Working through an antibody Fv against ZapA: what each mutation does at the interface

The target is ZapA from Spirosoma, a bacterial cell division protein, and the sequence here may be only one domain of it. The binder is an antibody Fv, with a heavy chain (HC) and a light chain (LC). Structures and binding effects alike are computed with a model; nothing here has been measured in the lab.

Target sequence: MPTSAIEERPVNVKIAGISYKILVEPETEVFVRNAAERMQQLLDELKEEGIDNPGEAMMRIAFDGLVNKFRSDQQGQQLQQMLYKRIVQLDNVVTSA

Starting Fv, HC then LC: VH: QVQLVQSGAEVKKPGSSVKVSCKASGGTFAIYNFSWVRQAPGQGLEWMGWIYPIYGATNYAQKFQGRVIITADESSNTAYMELNSLKSEDTAVYYCAKLGGLWLVRFPGSTRRGRDIWGQGTMVTVSS VL: DIVLTQTPLSLPVSLGDQASISCRSSQSLLDSNGDNNLHWYLQKPGQSPKLLIYKASNRASGVPDRFSGSGSGTDFTLKISRVEAEDLGVYFCSQISSDYRITFGAGTKLELK

Structure prediction before any mutation:
Amino acid sequence: MPTSAIEERPVNVKIAGISYKILVEPETEVFVRNAAERMQQLLDELKEEGIDNPGEAMMRIAFDGLVNKFRSDQQGQQLQQMLYKRIVQLDNVVTSA
Amino acid sequence: QVQLVQSGAEVKKPGSSVKVSCKASGGTFAIYNFSWVRQAPGQGLEWMGWIYPIYGATNYAQKFQGRVIITADESSNTAYMELNSLKSEDTAVYYCAKLGGLWLVRFPGSTRRGRDIWGQGTMVTVSS
Amino acid sequence: DIVLTQTPLSLPVSLGDQASISCRSSQSLLDSNGDNNLHWYLQKPGQSPKLLIYKASNRASGVPDRFSGSGSGTDFTLKISRVEAEDLGVYFCSQISSDYRITFGAGTKLELK
Repeated sequence: MPTSAIEERPVNVKIAGISYKILVEPETEVFVRNAAERMQQLLDELKEEGIDNPGEAMMRIAFDGLVNKFRSDQQGQQLQQMLYKRIVQLDNVVTSA
Repeated sequence: QVQLVQSGAEVKKPGSSVKVSCKASGGTFAIYNFSWVRQAPGQGLEWMGWIYPIYGATNYAQKFQGRVIITADESSNTAYMELNSLKSEDTAVYYCAKLGGLWLVRFPGSTRRGRDIWGQGTMVTVSS
Repeated sequence: DIVLTQTPLSLPVSLGDQASISCRSSQSLLDSNGDNNLHWYLQKPGQSPKLLIYKASNRASGVPDRFSGSGSGTDFTLKISRVEAEDLGVYFCSQISSDYRITFGAGTKLELK
């Protein structure tokens, strides 16, 4: 039986002067391109700030991104909890009618 | 060479709302933060808030909390500032800016400041 | 919020004069790295503000050496050793707090007598 109905495609990106060929599903391609562009932008910003060491720059980018991911996840979870409570409230009204 | 290009001048009545756009253009790189600063005629600069578009994270000046909404469209590299319940005192030039050194996580160590990029400004006039 | 108080609000000069502008902060702007997070901007008529000095004393790229910044903690000074016509405009001090809130001084208009 086939392992996938969705054909992976190569995406070529360049980050910090290094080229990568990454195989992804079509729906992921835009995220890969956006991530590579953002990574390069942040590297350029850190270089303007005097952070030229690649290891230090990558650590700063990764940590800032992970902290912001956790903050965004927390905000999303709080919104989902509020929406869930509203849906339960609406469902109780409908089913008791 | 990245530029911030703002929407055109607007004339509004008291009680209405205005939404100003700010698009990064002239380069391949996205702007990772946008600040909004206004200036009434003959007056000083007044920071309104900022957004980090990828996270939707915002911070508003206390004076504008509840009246200002800052949003962004990451796919178009455009930020927006909406100011509600307009008064004549809101007549000002509204600037967007990418300010150097605005990281959400600050690391120890002294660094140079990255480049500031300012939009051309958008005049918003509120009159009856 | 951190309040920045600039003096004077208007500074009339002749070309070639020395000019001095003061900015006083309601709280210390010295951080744990030893940096003073006070910045100076120049806004020329009809233009957006331009960064002049960052972290109290560092000139931004392309800023002539006749501009100098000094001070620490709560008291800061911008000096122009010899005013030229292109220096006319409004000077603002600015700070970015540890919670990323930004404030500006009221501005100092440098203008010809």

Residue numbers run sequentially along each chain, so they are not Kabat or IMGT numbers.

The starting design sits mostly on helical surface of the target, and all the contacts described here come from the HC. CDR-H3 does much of the work. HC Trp103 covers target Leu42, Leu46 and Asp64 and hydrogen-bonds to Glu49, HC Val105 and Phe107 sit against the greasy patch around target Phe63, and HC Arg112 reaches the backbone of target Lys47 and Glu48. Charge pairs add to this: HC Lys98 with target Glu45, and HC Glu74, a framework residue, with target Arg38. In CDR-H1, HC Tyr32 touches Leu42 and Glu45, while in CDR-H2, HC Tyr55 lies on Gly65 and Asn68. So the site mixes a few hydrophobic spots with a lot of charge. Each mutation below is tried on the current lead, which at first is this starting design.

Round 1 is HC Lys98→Asn, in CDR-H3. It is predicted to be damaging, so the current lead stays as it is. The lysine forms a salt bridge with target Glu45. Asparagine is shorter and has no charge, so it cannot replace that pairing, which probably accounts for at least part of the drop. The model doesn't place the variant reliably, so its new contacts can't be read.

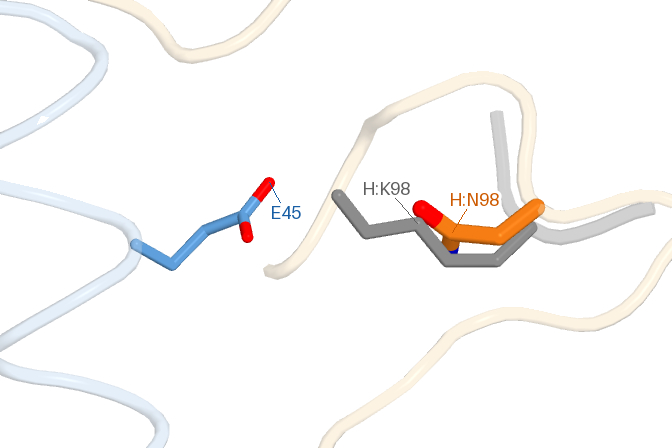
HC Lys98→Asn laid onto the earlier design's pose, with the old side chain in gray, the new one in orange and target Glu45 in blue. In every panel, a dashed line is a polar contact in that particular model; some don't hold up in repeat predictions, and the text doesn't count them.

Round 2 is HC Phe107→Ile, further along CDR-H3. The mutant comes out behind in the prediction, and the lead is unchanged. Phe107 lies against target Met59, Arg60 and Phe63. Isoleucine is still hydrophobic, but it is smaller and has no aromatic ring, so it likely covers this patch less well. Again the variant's pose is too uncertain to say what it touches instead.

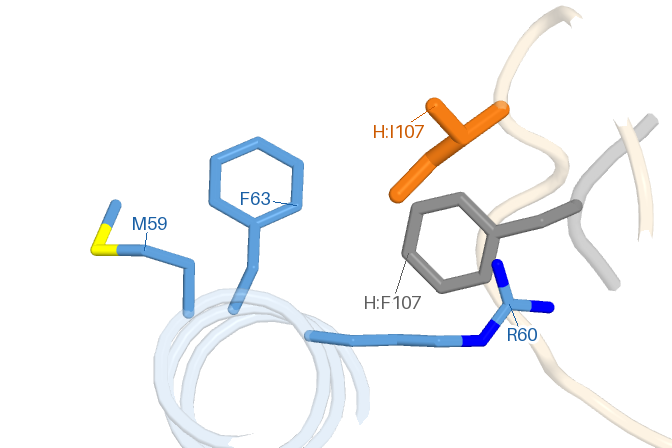
HC Phe107→Ile, with target Met59, Arg60 and Phe63.

Round 3 is HC Leu104→Ile, about as conservative as a mutation gets. Even so, it is inferior by the score and is not kept. Leu104 rests on target Asn68. The two side chains match in size and greasiness and differ only in where they branch, so shape may be what matters here. With no dependable pose for the isoleucine, that stays a guess.

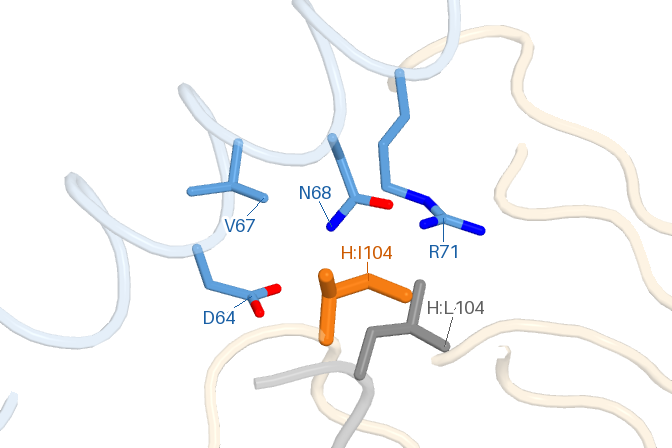
HC Leu104→Ile, with target Asp64, Val67, Asn68 and Arg71.

Round 4 moves to CDR-H2 with HC Ile54→Asn. The prediction calls it neutral, so the lead stays put. Ile54 is only marginally in touch with target Arg38, whereas Asn54 hydrogen-bonds to that arginine and lies against it. HC Ile31 also picks up target Gln41 and Leu42, but HC Tyr32 lets go of Leu42 and Glu45. The likely reading is a trade: polar contact gained at one end, packing lost nearby.

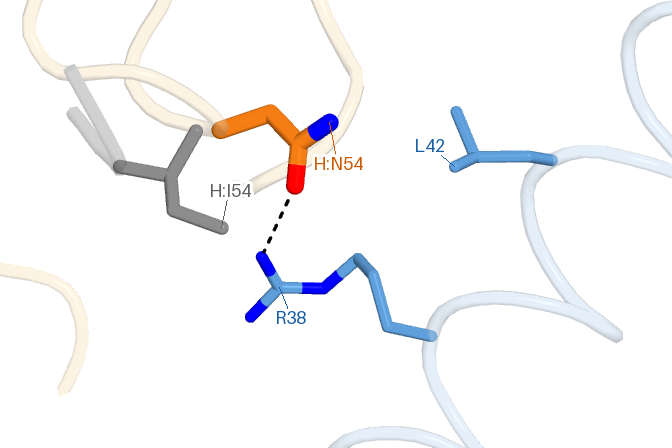
HC Ile54→Asn, with target Arg38 and Leu42.

Round 5 is HC Thr58→Tyr, also in CDR-H2. This one is superior by the score and becomes the current lead. Thr58 has no steady contact with the target. Tyr58 packs on target Gln75, and its backbone hydrogen-bonds to the same residue. A larger side chain probably helps this edge of the loop engage the target. HC Thr28 and Ile31 now also touch Gln41, and HC Tyr52 touches Asn68, so the gain may not be purely local.

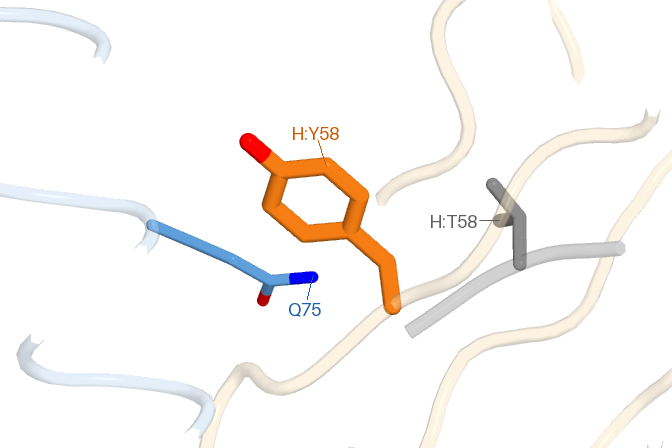
HC Thr58→Tyr, with target Gln75.

Round 6 is HC Gly109→Ile, in CDR-H3. The modelled interaction gets much weaker, and the lead carries on without it. Gly109 has only a glancing contact with target Arg60, so there is little direct contact to lose. Glycine has no side chain and is unusually flexible; a bulky, branched residue may not fit the loop's shape here. The variant has no trustworthy pose to check that against.

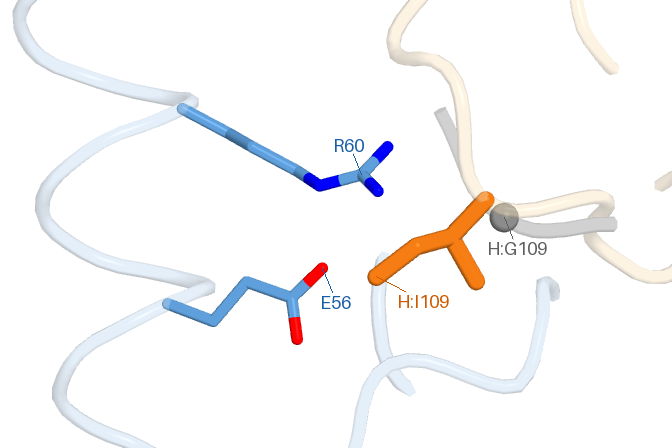
HC Gly109→Ile, with target Glu56 and Arg60.

Round 7 is HC Thr111→Asn. It is predicted to be tolerated, with no real change, and the lead is kept. Thr111 packs on target Glu49 and Ile51. Asn111 keeps both contacts and adds a hydrogen bond to Glu49. Elsewhere, HC Tyr52 gains a hydrogen bond to target Asp64, while the backbone of HC Pro108 loses one to Arg60. The gains and losses plausibly cancel.

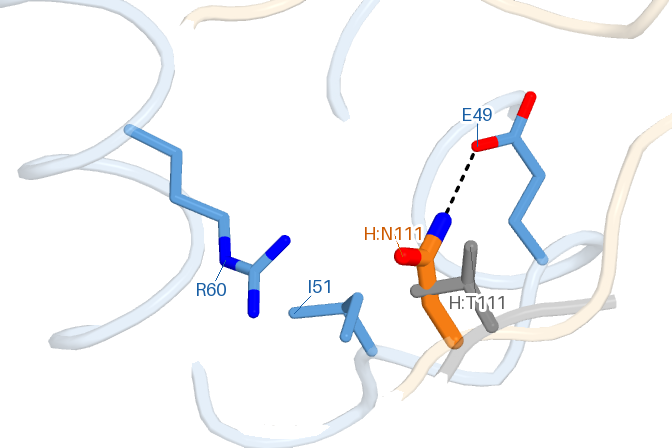
HC Thr111→Asn, with target Glu49, Ile51 and Arg60.

Round 8 is HC Tyr52→Asp, in CDR-H2. It is expected to hurt, and the lead is unchanged. Tyr52 packs on target Asn68; Asp52 hardly reaches it. Contacts from HC Thr28 and Ile31 to Gln41 disappear too, as does the one from HC Thr111 to Ile51. Swapping a large aromatic for a short, charged side chain probably gives up too much surface.

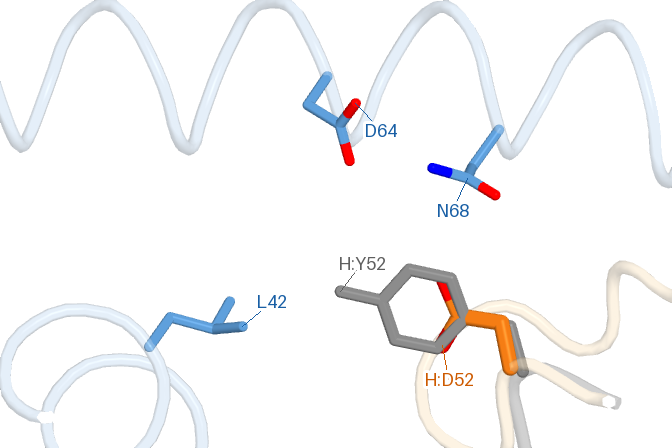
HC Tyr52→Asp, with target Leu42, Asp64 and Asn68.

Round 9 is HC Trp103→Leu, at the residue that looks like the anchor of CDR-H3. The mutant comes out ahead in the prediction and is the new current lead. In the previous lead, Trp103 covers target Leu42, Leu46, Ile61 and Asp64 and hydrogen-bonds to Glu49. Leu103 gives up that bond and touches Leu46, Arg60 and Asp64. Meanwhile HC Leu102 settles onto Leu42 and Glu45, and HC Tyr32 hydrogen-bonds to Glu45. A smaller side chain may simply leave room for its neighbours to contribute.

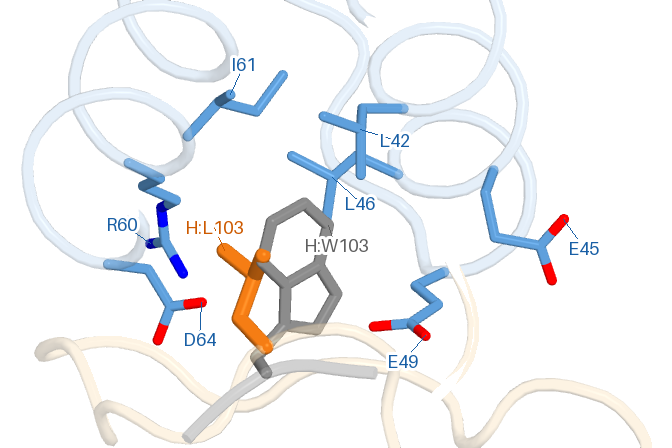
HC Trp103→Leu, with target Leu42, Glu45, Leu46, Glu49, Arg60, Ile61 and Asp64.

Round 10 is HC Ala57→Ser, in CDR-H2. The prediction barely moves, so the mutation isn't carried forward. Ala57 packs on target Arg71. Ser57 keeps that, adds Ser72 and hydrogen-bonds to Asn68. On paper that is a richer set of contacts, yet it brings no predicted gain, and the contacts don't say why.

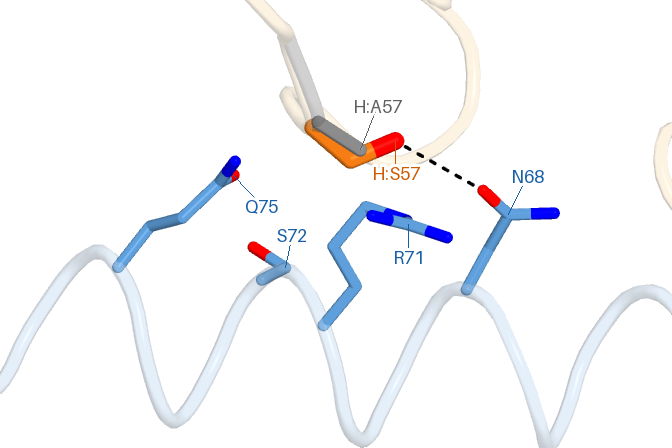
HC Ala57→Ser, with target Asn68, Arg71, Ser72 and Gln75.

Round 11 returns to position 107 with HC Phe107→Arg. It is predicted to be severely damaging, and the lead stays. Phe107 still sits on Met59, Arg60 and Phe63. Arg107 finds a salt bridge with target Glu49, but it drops Met59 and Phe63 and puts its positive charge close to Arg60. Losing the aromatic ring fits the result for isoleucine in round 2 as well; the clash of like charges may make arginine's case worse.

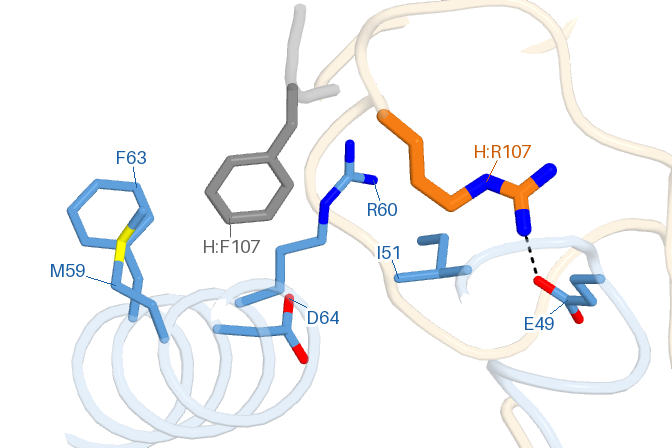
HC Phe107→Arg, with target Glu49, Ile51, Met59, Arg60, Phe63 and Asp64.

Round 12 is HC Arg112→Asn. It is about level with the current lead, which is retained. The arginine side chain hydrogen-bonds to the backbone of target Glu48, and the shorter asparagine loses that. What survives is the backbone-to-backbone hydrogen bond with Glu49 and the packing on the same residue. Those shared contacts may be enough to hold this part of the loop.

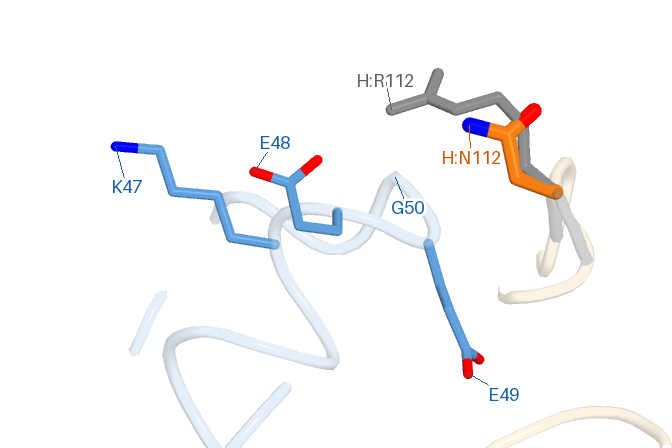
HC Arg112→Asn, with target Lys47, Glu48, Glu49 and Gly50.

Round 13 is HC Gly101→Ser. This is another neutral result by the score, and nothing changes in the lead. Both the glycine and the serine sit at the fringe of target Glu49 without really engaging it. A small side chain added where there is little contact gives the prediction little to respond to.

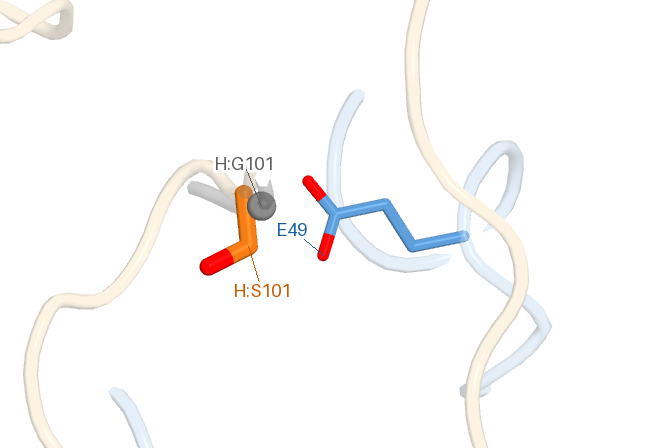
HC Gly101→Ser, with target Glu49.

Round 14 is HC Ala30→Asp, in CDR-H1. It is predicted to be advantageous and becomes the current lead. Ala30 already packs on target Arg38. Asp30 keeps that contact and adds a salt bridge, a natural match of negative with positive. HC Glu74 loses its own salt bridge to Arg38 at the same time, so the arginine changes partner rather than gaining a second one.

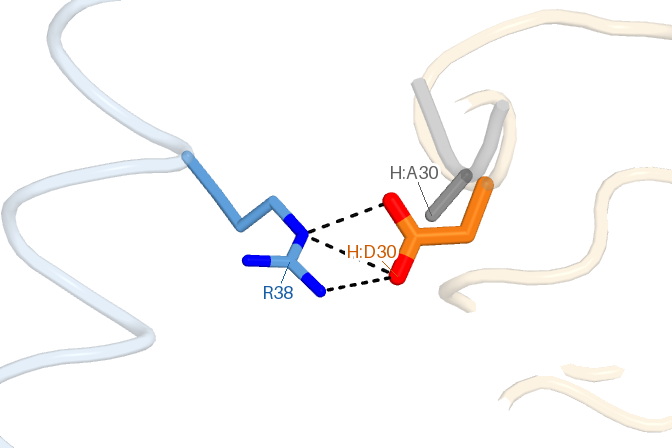
HC Ala30→Asp, with target Arg38.

Round 15 is HC Asn33→Ile, also in CDR-H1. The modelled interaction gets stronger, and this version takes over as the current lead. Neither side chain has a steady contact with the target, so the effect must be indirect. The one listed change is a hydrogen bond from HC Tyr52 to target Asp64. That same bond also appears in rounds 7 and 11, neither of which improves the prediction, so it is a weak explanation on its own.

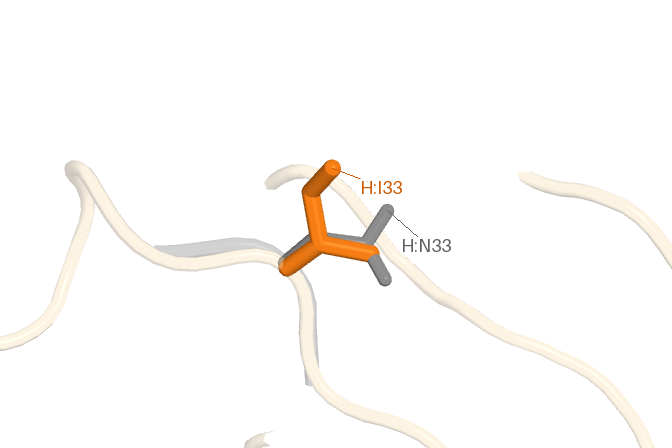
HC Asn33→Ile, with no target residue close enough to be drawn.

Round 16 revisits position 58 with HC Tyr58→Leu. It scores about the same, so the tyrosine stays. Leu58 keeps the backbone hydrogen bond to target Gln75 but loses the side-chain packing on it. The aromatic ring therefore doesn't seem essential at this position.

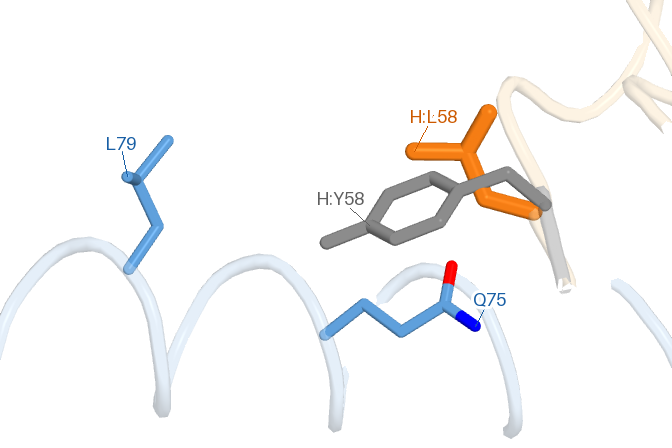
HC Tyr58→Leu, with target Gln75 and Leu79.

The best design overall is therefore the lead from round 15, carrying HC Thr58→Tyr, Trp103→Leu, Ala30→Asp and Asn33→Ile. It is predicted to be far better than the starting Fv, and its modelled interface is confident.

Final Fv, HC then LC: VH: QVQLVQSGAEVKKPGSSVKVSCKASGGTFDIYIFSWVRQAPGQGLEWMGWIYPIYGAYNYAQKFQGRVIITADESSNTAYMELNSLKSEDTAVYYCAKLGGLLLVRFPGSTRRGRDIWGQGTMVTVSS VL: DIVLTQTPLSLPVSLGDQASISCRSSQSLLDSNGDNNLHWYLQKPGQSPKLLIYKASNRASGVPDRFSGSGSGTDFTLKISRVEAEDLGVYFCSQISSDYRITFGAGTKLELK

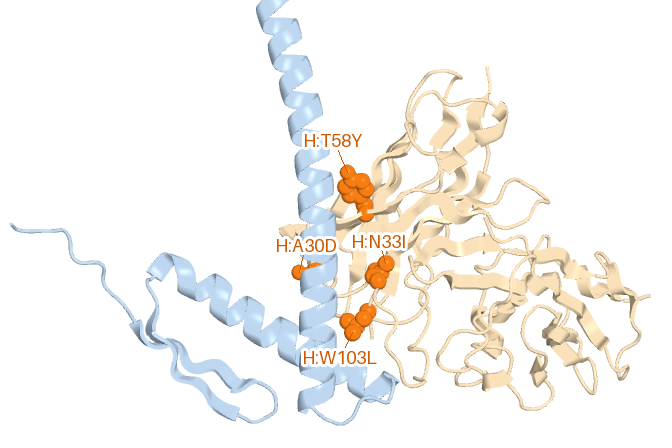
The whole final complex, with the target in pale blue, the binder in pale orange and the side chains that differ from the start as orange spheres.

So what does this target want from a binder? The predictions favor a CDR-H3 with hydrophobic side chains of the right size. Position 107 wants an aromatic over Arg60 and Phe63: isoleucine is worse and arginine much worse. Position 104 prefers leucine to isoleucine, and 103 prefers leucine to tryptophan, so bigger isn't automatically better. Glycine at 109 is best left alone, judging by the one bulky replacement tried.

Around that core, the predictions favor matching charge: an acid at HC 30 facing target Arg38, and, at least in the starting design, a lysine at 98 facing Glu45. That second lesson is less certain, because the Lys98 salt bridge isn't among the final model's contacts. In CDR-H2, Tyr52 is worth keeping over aspartate, and 58 does better with tyrosine than threonine, with leucine about as good. Isoleucine at 33 helps in the prediction for reasons the contacts don't show.

Positions 54, 57, 101, 111 and 112 tolerate the single swaps tried, even where these add or remove a hydrogen bond, so an extra polar contact is no guarantee of a better prediction. The main things to avoid are a positive charge beside target Arg60, a short acidic side chain at 52, and bulk at 109.